# Fitting a nanobody to ribosomal protein uL22

The surface this nanobody covers consists of two helical stretches and their neighbouring loops, mixing exposed hydrophobic side chains with polar and basic ones. It belongs to large ribosomal subunit protein uL22 from a Chloroflexota bacterium. Every structure here is computed, and each verdict on binding comes from a prediction for the interface rather than a measurement.

Target: MATVAESHLVKASAIRVPGSAHKKRLIANLVRGKKANDAMVTLKFMPQAAAKDVAKVVATAIANAENNFGMNGDDLFIKSIMINDAPALKRRRFASRGRSVLRLKRYSHIHVVVTEQEGKVA

Starting nanobody: QVQLQESGGGLVQAGGSLRLSCAASGRIFKILLYGWYRQAPGKERELVATINDGGVRDYADSVRGRFTIARDNAKNTVYLQMNSLNPEDTAVYYCNALAQLRGRPPLNFYWGQGTQVTVSS

Predicted complex (target, then binder):
């Protein structure tokens, strides 16, 4: 029986990160399932704020795995990355004809899970 | 420099199927991510599906189970198989790619011109 240890899932999160979940999901879709260090290199060369936000959480997940669980960061894969909407900050501003328009400042949560197992993304 | 060309759009009855294609050309080392977007009249452009260079697929909830994204790396082409179409799927569909040229920066997103999909009831 081949022994593949899926029990070591190492997590990191960032809560209420400014910016819409949509932009962050595109970055999540880029890196999902990739080797964590390869993802970090790719994100380094991307100028988008969402790429920097995701990179910070991935880096934290790698550090947690190394420092808290003694894992080799070179063996880590991004098993899961989820972007959730957070409550927006509502604002009113006047528009044409003196009517007000609801304006939202959007926030989102970033959740990353890394593991040593090169695995199928389920 | 990368050029993306969509094809396969058209008019189809509700319940029908279409297959969109998008061919990338230029001095491409690697395409890291393909995406399909759509924009209906009067609405904002929305992400429909993506597939990364590891083959991981993601879909908008509104199309999950009906649309399938696939890529052919030898042809630098991405496909969107659209089944069980309904009138709400009517939109201009755009392909998008994050491409690496010659293995080094810059990493740029490139967009196609779009192809019209019209679903009649």
């Amino acid at each position: 029986m081949a022994t593949v240890a899926e029990s070591h899932l190492v997590k990191a999160s960032a809560i209420r990160v400014p910016g819409s979940a949509h932009k962050k999901r595109l970055i999540a879709n880029l890196v999902r399932g990739k080797k964590a260090n390869d993802a970090m290199v790719t994100l380094k060369f991307m100028p988008q704020a969402a790429a920097k936000d995701v990179a910070k959480v991935v880096a934290t997940a790698i550090a947690n795995a190394e420092n808290n669980f003694g894992m080799n960061g070179d063996d880590l894969f991004i098993k899961s990355i989820m972007i959730n909407d957070a409550p927006a900050l509502k604002r009113r501003r006047f528009a044409s004809r003196g009517r007000s328009v609801l304006r939202l400042k959007r926030y989102s949560h970033i959740h990353v899970v890394v593991t040593e197992q090169e695995g199928k993304v389920a | 420099q990368v050029q993306l060309q969509e094809s396969g759009g058209g008019l189809v009855q509700a319940g029908g199927s279409l297959r969109l294609s998008c061919a990338a050309s230029g001095r491409i080392f690697k395409i890291l991510l393909y995406g399909w977007y759509r924009q209906a009249p009067g609405k904002e452009r929305e992400l429909v599906a993506t597939i990364n260079d590891g083959g991981v697929r993601d879909y908008a909830d509104s199309v999950r189970g009906r649309f399938t994204i696939a890529r052919d790396n030898a042809k630098n082409t991405v496909y969107l198989q659209m089944n069980s179409l309904n009138p709400e799927d009517t939109a201009v569909y755009y392909c998008n790619a994050l491409a690496q040229l010659r293995g080094r920066p810059p990493l740029n997103f490139y967009w196609g011109q779009g192809t019209q999909v019209t679903v009649s009831s």

Numbering runs sequentially along each chain, without an antibody scheme. Initially, the binder's CDR1 touches target L26 and L30, CDR2 meets target N29 through K34, and CDR3 reaches target L26, L30, F45 and M46. Each candidate makes two swaps in the reference, meaning the best design so far, so neither swap can take sole credit or blame.

## The rim and centre of the site

Candidate 1 swaps L to F at position 32 in CDR1 and P to L at position 105 in CDR3, and is expected to enhance affinity. Binder L32 only grazes target L30 and T42, whereas the larger phenylalanine rests against T42. Leucine keeps proline's contact with target F45, and binder L107 gains a backbone-to-backbone hydrogen bond with F45, perhaps because removing a proline lets the loop relax. This becomes the reference.

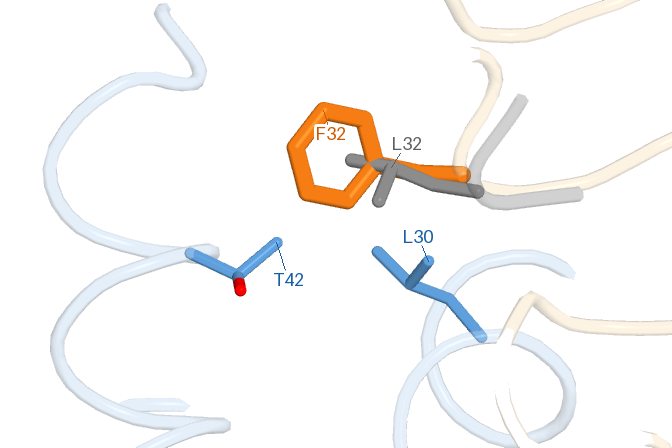
L to F at position 32 near target L30 and T42, with the old side chain gray, the new one orange and target residues blue. In every panel, a dashed line is a polar contact in that particular model; the text counts only contacts that most of the models share.

Candidate 2, with F to G at position 32 and N to L at position 52 in CDR2, ranks far lower. Glycine gives up T42 and just brushes target L30. Binder N52 normally packs on L30 and hydrogen bonds to the backbone of target N29, L30 and R32. Leucine cannot make those bonds, and it ends up against target L26 and I27 as the nanobody docks differently.

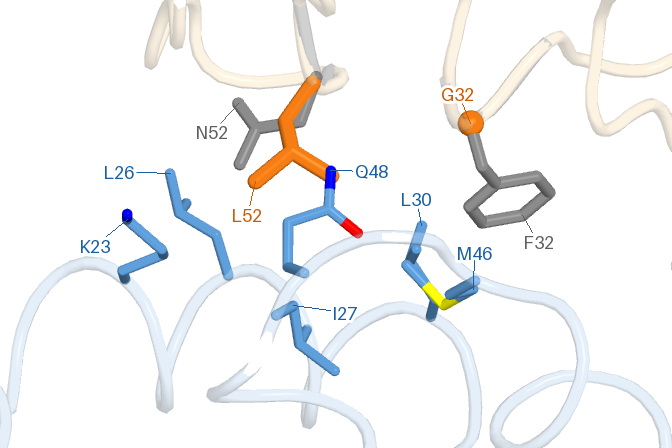
N to L at position 52 and F to G at position 32, with target L26, I27 and L30.

Candidate 3 takes G to V at position 54 in CDR2 and P to Q at position 106 in CDR3, and predicted binding is stronger. Glycine has no consistent contact, but valine lies against target K34, whose long carbon chain can serve as a hydrophobic surface. Proline only skims target F45, while glutamine packs on target P47. Both edges seem to gain contact, and this is the new reference.

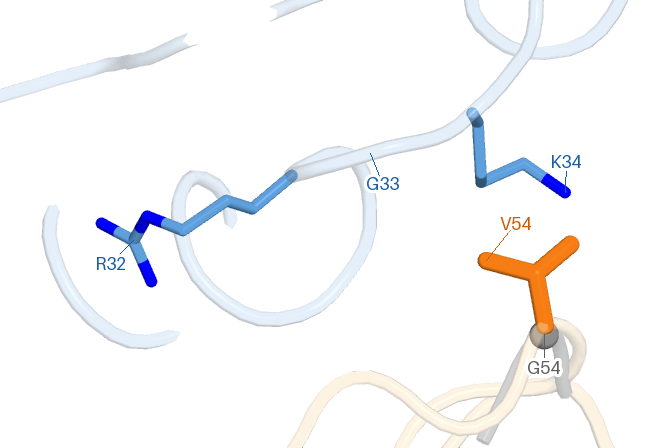
G to V at position 54, beside target R32, G33 and K34.

In candidate 4, L to Y at position 33 and D to V at position 53 are predicted to weaken binding greatly. No reliable docking emerges, so only the old contacts offer clues. Binder L33 sits on target L26 and L30, where tyrosine may be too bulky, and valine cannot replace the salt bridge from binder D53 to target K34.

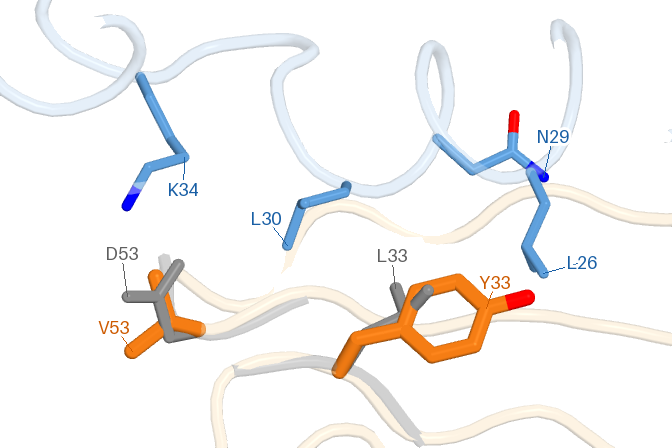
L to Y at position 33 and D to V at position 53, with target L26, L30 and K34.

Candidate 5 pairs N to W at position 52 with F to Q at position 109 and ranks far lower. Its placement on the target is uncertain. Tryptophan is unlikely to reproduce asparagine's backbone bonds, and glutamine removes the ring that binder F109 lays across target L26 and M46.

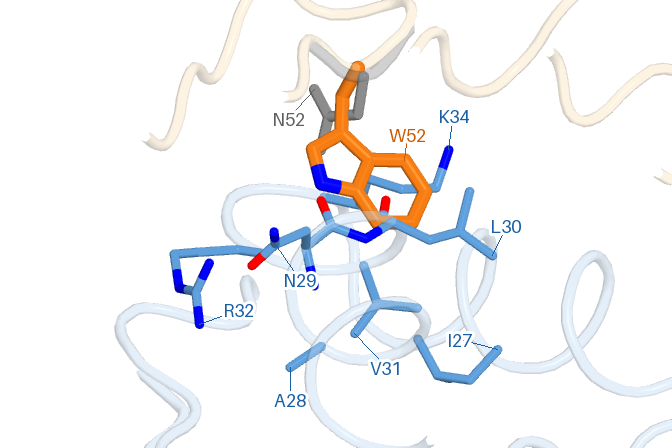
N to W at position 52, near target N29, L30 and R32.

## Around target R32 and M46

With D to E at position 58 and L to F at position 98, candidate 6 is expected to reduce affinity. Glutamate retains aspartate's contact with target N29 and its salt bridge to target R32, and also packs on R32. Phenylalanine touches target L30 and M46 as leucine does, but binder F109 loses M46, which suggests the new ring disturbs its neighbour.

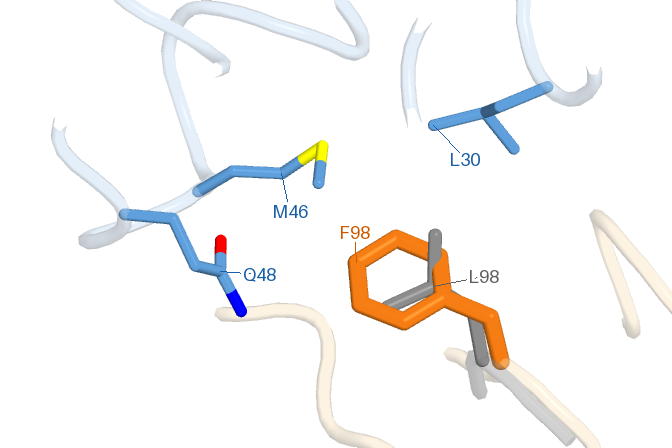
L to F at position 98, among target L30, M46 and Q48.

Candidate 7 swaps D to N at position 58 and L to M at position 98, and predicted binding is weaker. Asparagine stays on target N29 and trades the R32 salt bridge for a hydrogen bond. Methionine keeps target L30 and M46, yet binder F109 again loses M46. Hydrophobicity alone seems insufficient at 98, where leucine's branched shape may matter.

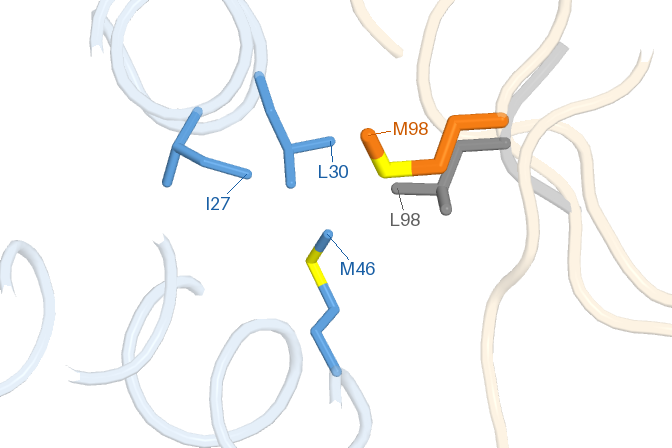
L to M at position 98, with target I27, L30 and M46.

Candidate 8 combines V to Y at position 54 with D to N at position 58 and ranks about level with the reference, which stays in place. Tyrosine keeps valine's packing on target K34 and adds hydrogen bonds to target D38 and the K35 backbone. However, binder D53 now sits near the like-charged D38, possibly offsetting that gain. N58 packs on target N29 and R32 and again hydrogen bonds to R32. Its tolerance here points toward methionine as the problem in candidate 7.

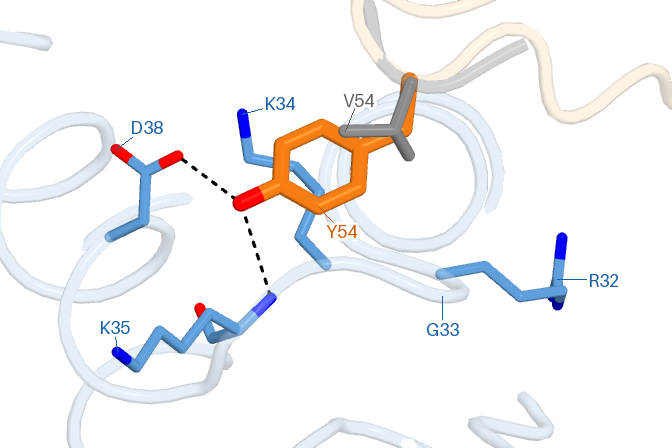
V to Y at position 54, alongside target K34, K35 and D38.

For candidate 9, N to Q at position 52 and D to G at position 58, predicted binding is much weaker. The model finds no convincing arrangement. Glutamine keeps the amide but adds a carbon, which could put it out of register with the target backbone. Glycine leaves no side chain to meet target N29 and R32.

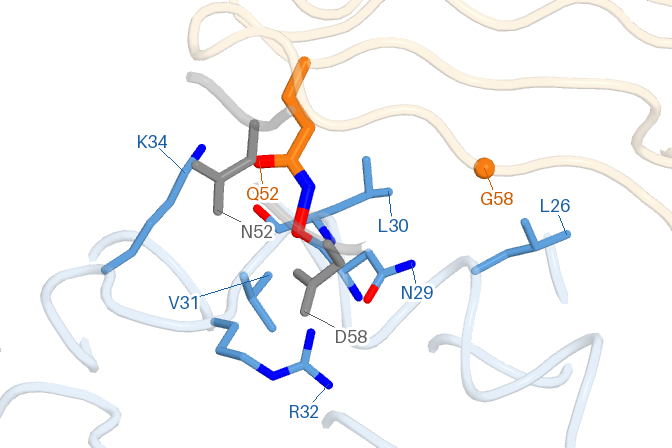
N to Q at position 52 and D to G at position 58, with target N29, L30 and R32.

L to E at position 98 and L to I at position 107 put candidate 10 far lower in the ranking. The complex cannot be placed with confidence. Glutamate would bring a charge against hydrophobic target L30 and M46. Binder L107 packs on M46, and isoleucine's branch near the main chain might disturb both that contact and the backbone bond to target F45.

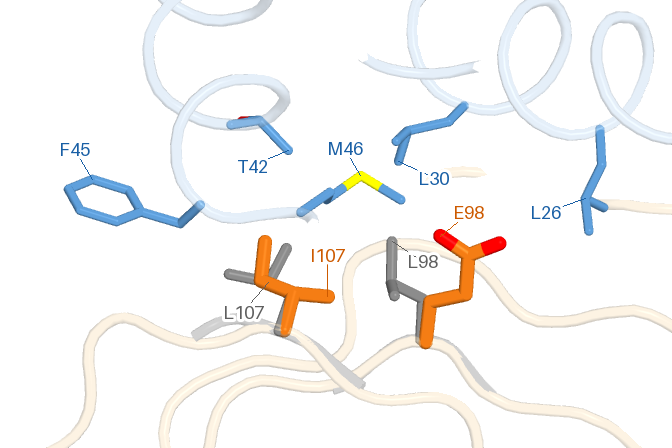
L to I at position 107 and L to E at position 98, near target L30, F45 and M46.

Candidate 11, carrying V to D at position 56 and Q to W at position 106, is expected to reduce affinity sharply. Binder V56 normally packs on target R32, and binder Q106 on target P47. Aspartate beside arginine looks attractive, but it sacrifices nonpolar contact, and tryptophan may crowd P47. Without a dependable model of this complex, both explanations are guesses.

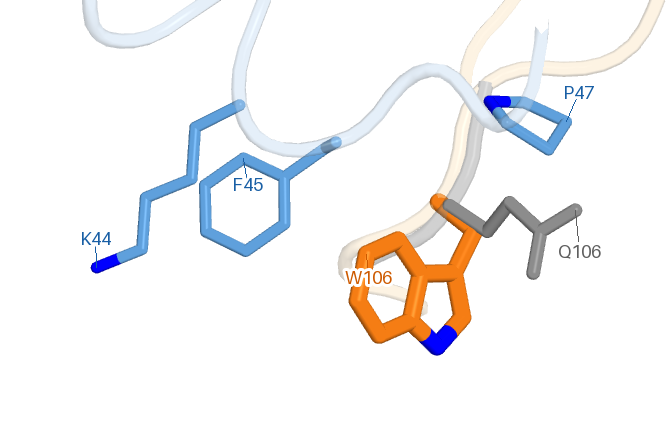
Q to W at position 106, beside target K44, F45 and P47.

Candidate 12 makes V to A at position 56 and L to Y at position 98, and ranks far lower. Alanine still touches target R32, while tyrosine keeps target L30 and M46 and adds a hydrogen bond to target Q48. The losses lie elsewhere: binder L33 shifts from target L26 to N29, binder D58 loses its salt bridge, and binder F109 loses M46. One new bond apparently cannot pay for rearranging the centre.

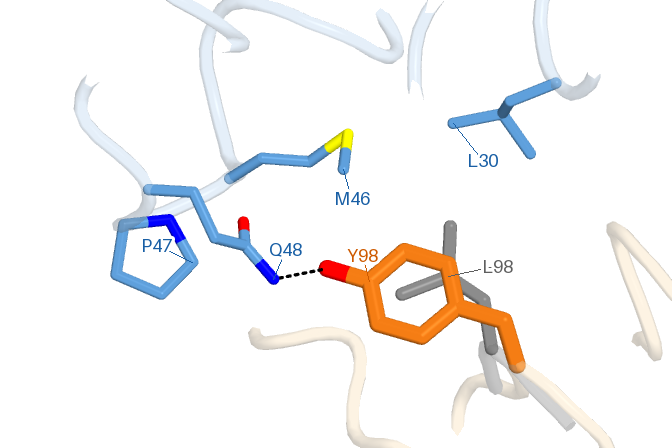
L to Y at position 98, with target L30, M46 and Q48.

## Target N29 and the F45 side

In candidate 13, N to D at position 52 and Q to I at position 106 are predicted to weaken binding severely. No docking is trustworthy. Aspartate matches asparagine's size but lacks the amide that donates hydrogen bonds to backbone carbonyls, a plausible cause. Whether isoleucine preserves glutamine's contact with target P47 is unknown.

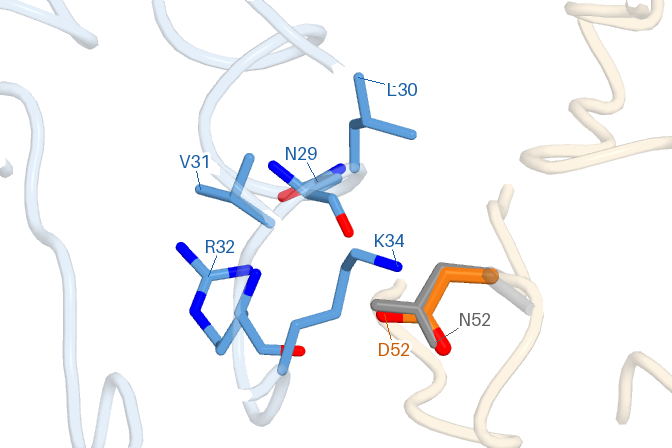
N to D at position 52, near target N29, L30 and R32.

Candidate 14 swaps D to W at position 58 and Q to V at position 106, with predicted binding essentially unchanged and the reference retained. Tryptophan keeps target N29 but drops the R32 salt bridge, and valine only brushes target F45 and P47. The contacts do not explain why this costs so little, though the salt bridge again looks dispensable.

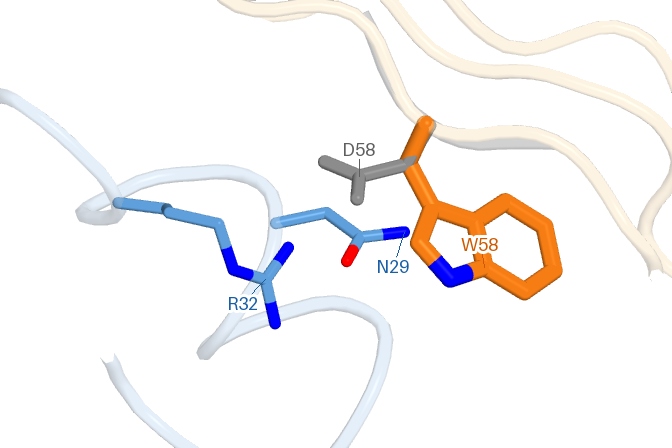
D to W at position 58, next to target N29 and R32.

Candidate 15 takes F to I at position 32 and F to H at position 109, and predicted binding is far weaker. Isoleucine packs on target L30 instead of T42. Histidine hydrogen bonds to target Q48 but abandons L26 and M46, and binder Q106 loses target P47. Polar contact seems a poor exchange for covering this hydrophobic patch.

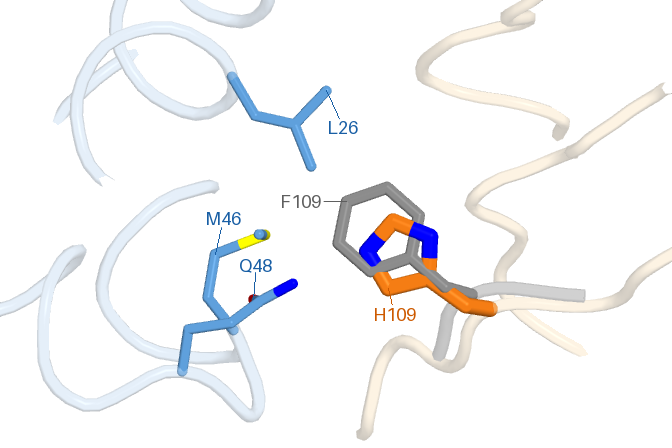
F to H at position 109, with target L26, M46 and Q48.

With T to I at position 50 and L to Y at position 105, candidate 16 ranks far lower. Its binding geometry is unresolved. Binder T50 packs on target N29 and hydrogen bonds to it, a bond isoleucine's side chain cannot supply. Tyrosine may also fit target F45 less well than leucine.

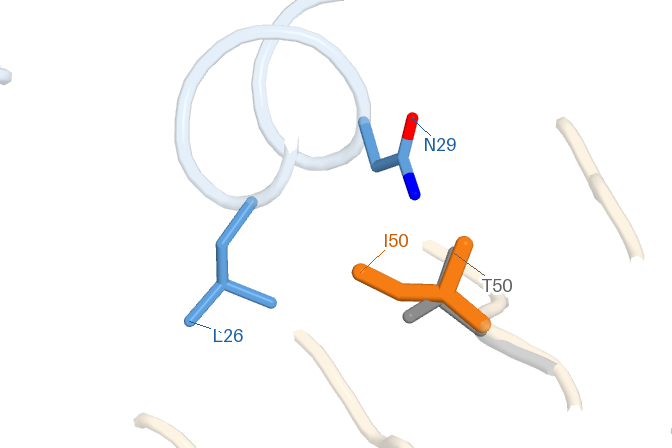
T to I at position 50, beside target L26 and N29.

Candidate 17, V to I at position 54 and L to D at position 107, is expected to reduce affinity. Isoleucine keeps target K34 and adds target G33. Aspartate preserves the backbone bond to target F45 but loses leucine's packing on M46, and binder Q106 leaves target P47. The side chain at 107 therefore probably matters too.

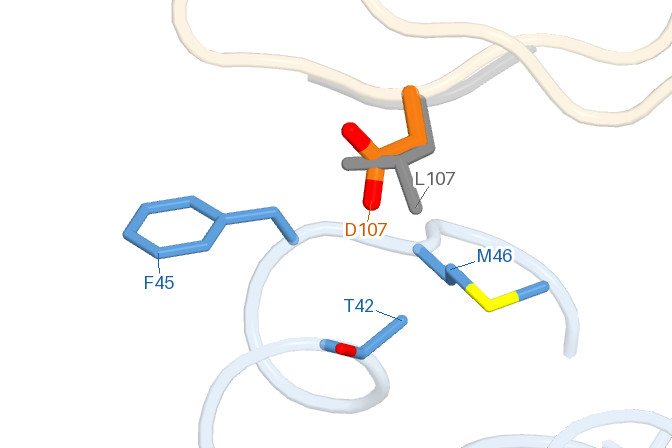
L to D at position 107, near target T42, F45 and M46.

## What the uL22 surface wants

Candidate 3 is the best overall, carrying binder F32, V54, L105 and Q106. It ranks far higher than the starting nanobody, and its interface is predicted with confidence.

Final nanobody: QVQLQESGGGLVQAGGSLRLSCAASGRIFKIFLYGWYRQAPGKERELVATINDVGVRDYADSVRGRFTIARDNAKNTVYLQMNSLNPEDTAVYYCNALAQLRGRLQLNFYWGQGTQVTVSS

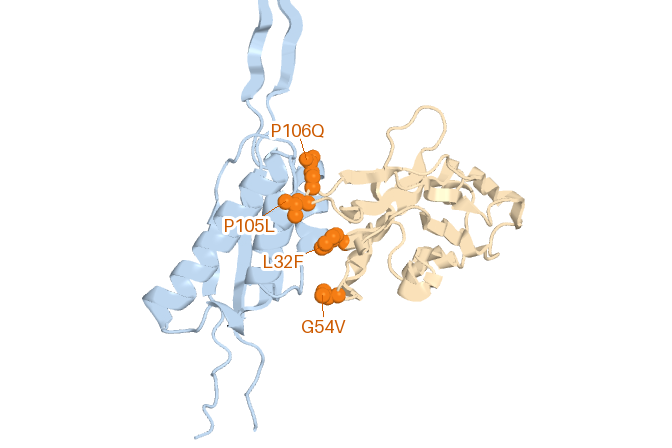
The whole final complex, with the target pale blue, the binder pale orange and side chains that differ from the start as orange spheres.

The predictions favor a closely fitted hydrophobic centre, with binder L33, L98, L107 and F109 covering target L26, L30 and M46. Beside it they favor short polar side chains: binder N52 for the target backbone, T50 for target N29 and D53 for target K34. Every candidate replacing N52 or L98 ranks lower, although each also carries another swap.

At the rim, the predictions favor binder F32 on target T42, L105 on F45, V56 on R32, and side chains at 54 and 106 that reach K34 and P47. Positions 54, 58 and 106 appear the most forgiving. The changes to avoid are extra bulk or charge in the centre, any alteration to the length or amide of N52, and trading hydrophobic packing for an isolated hydrogen bond.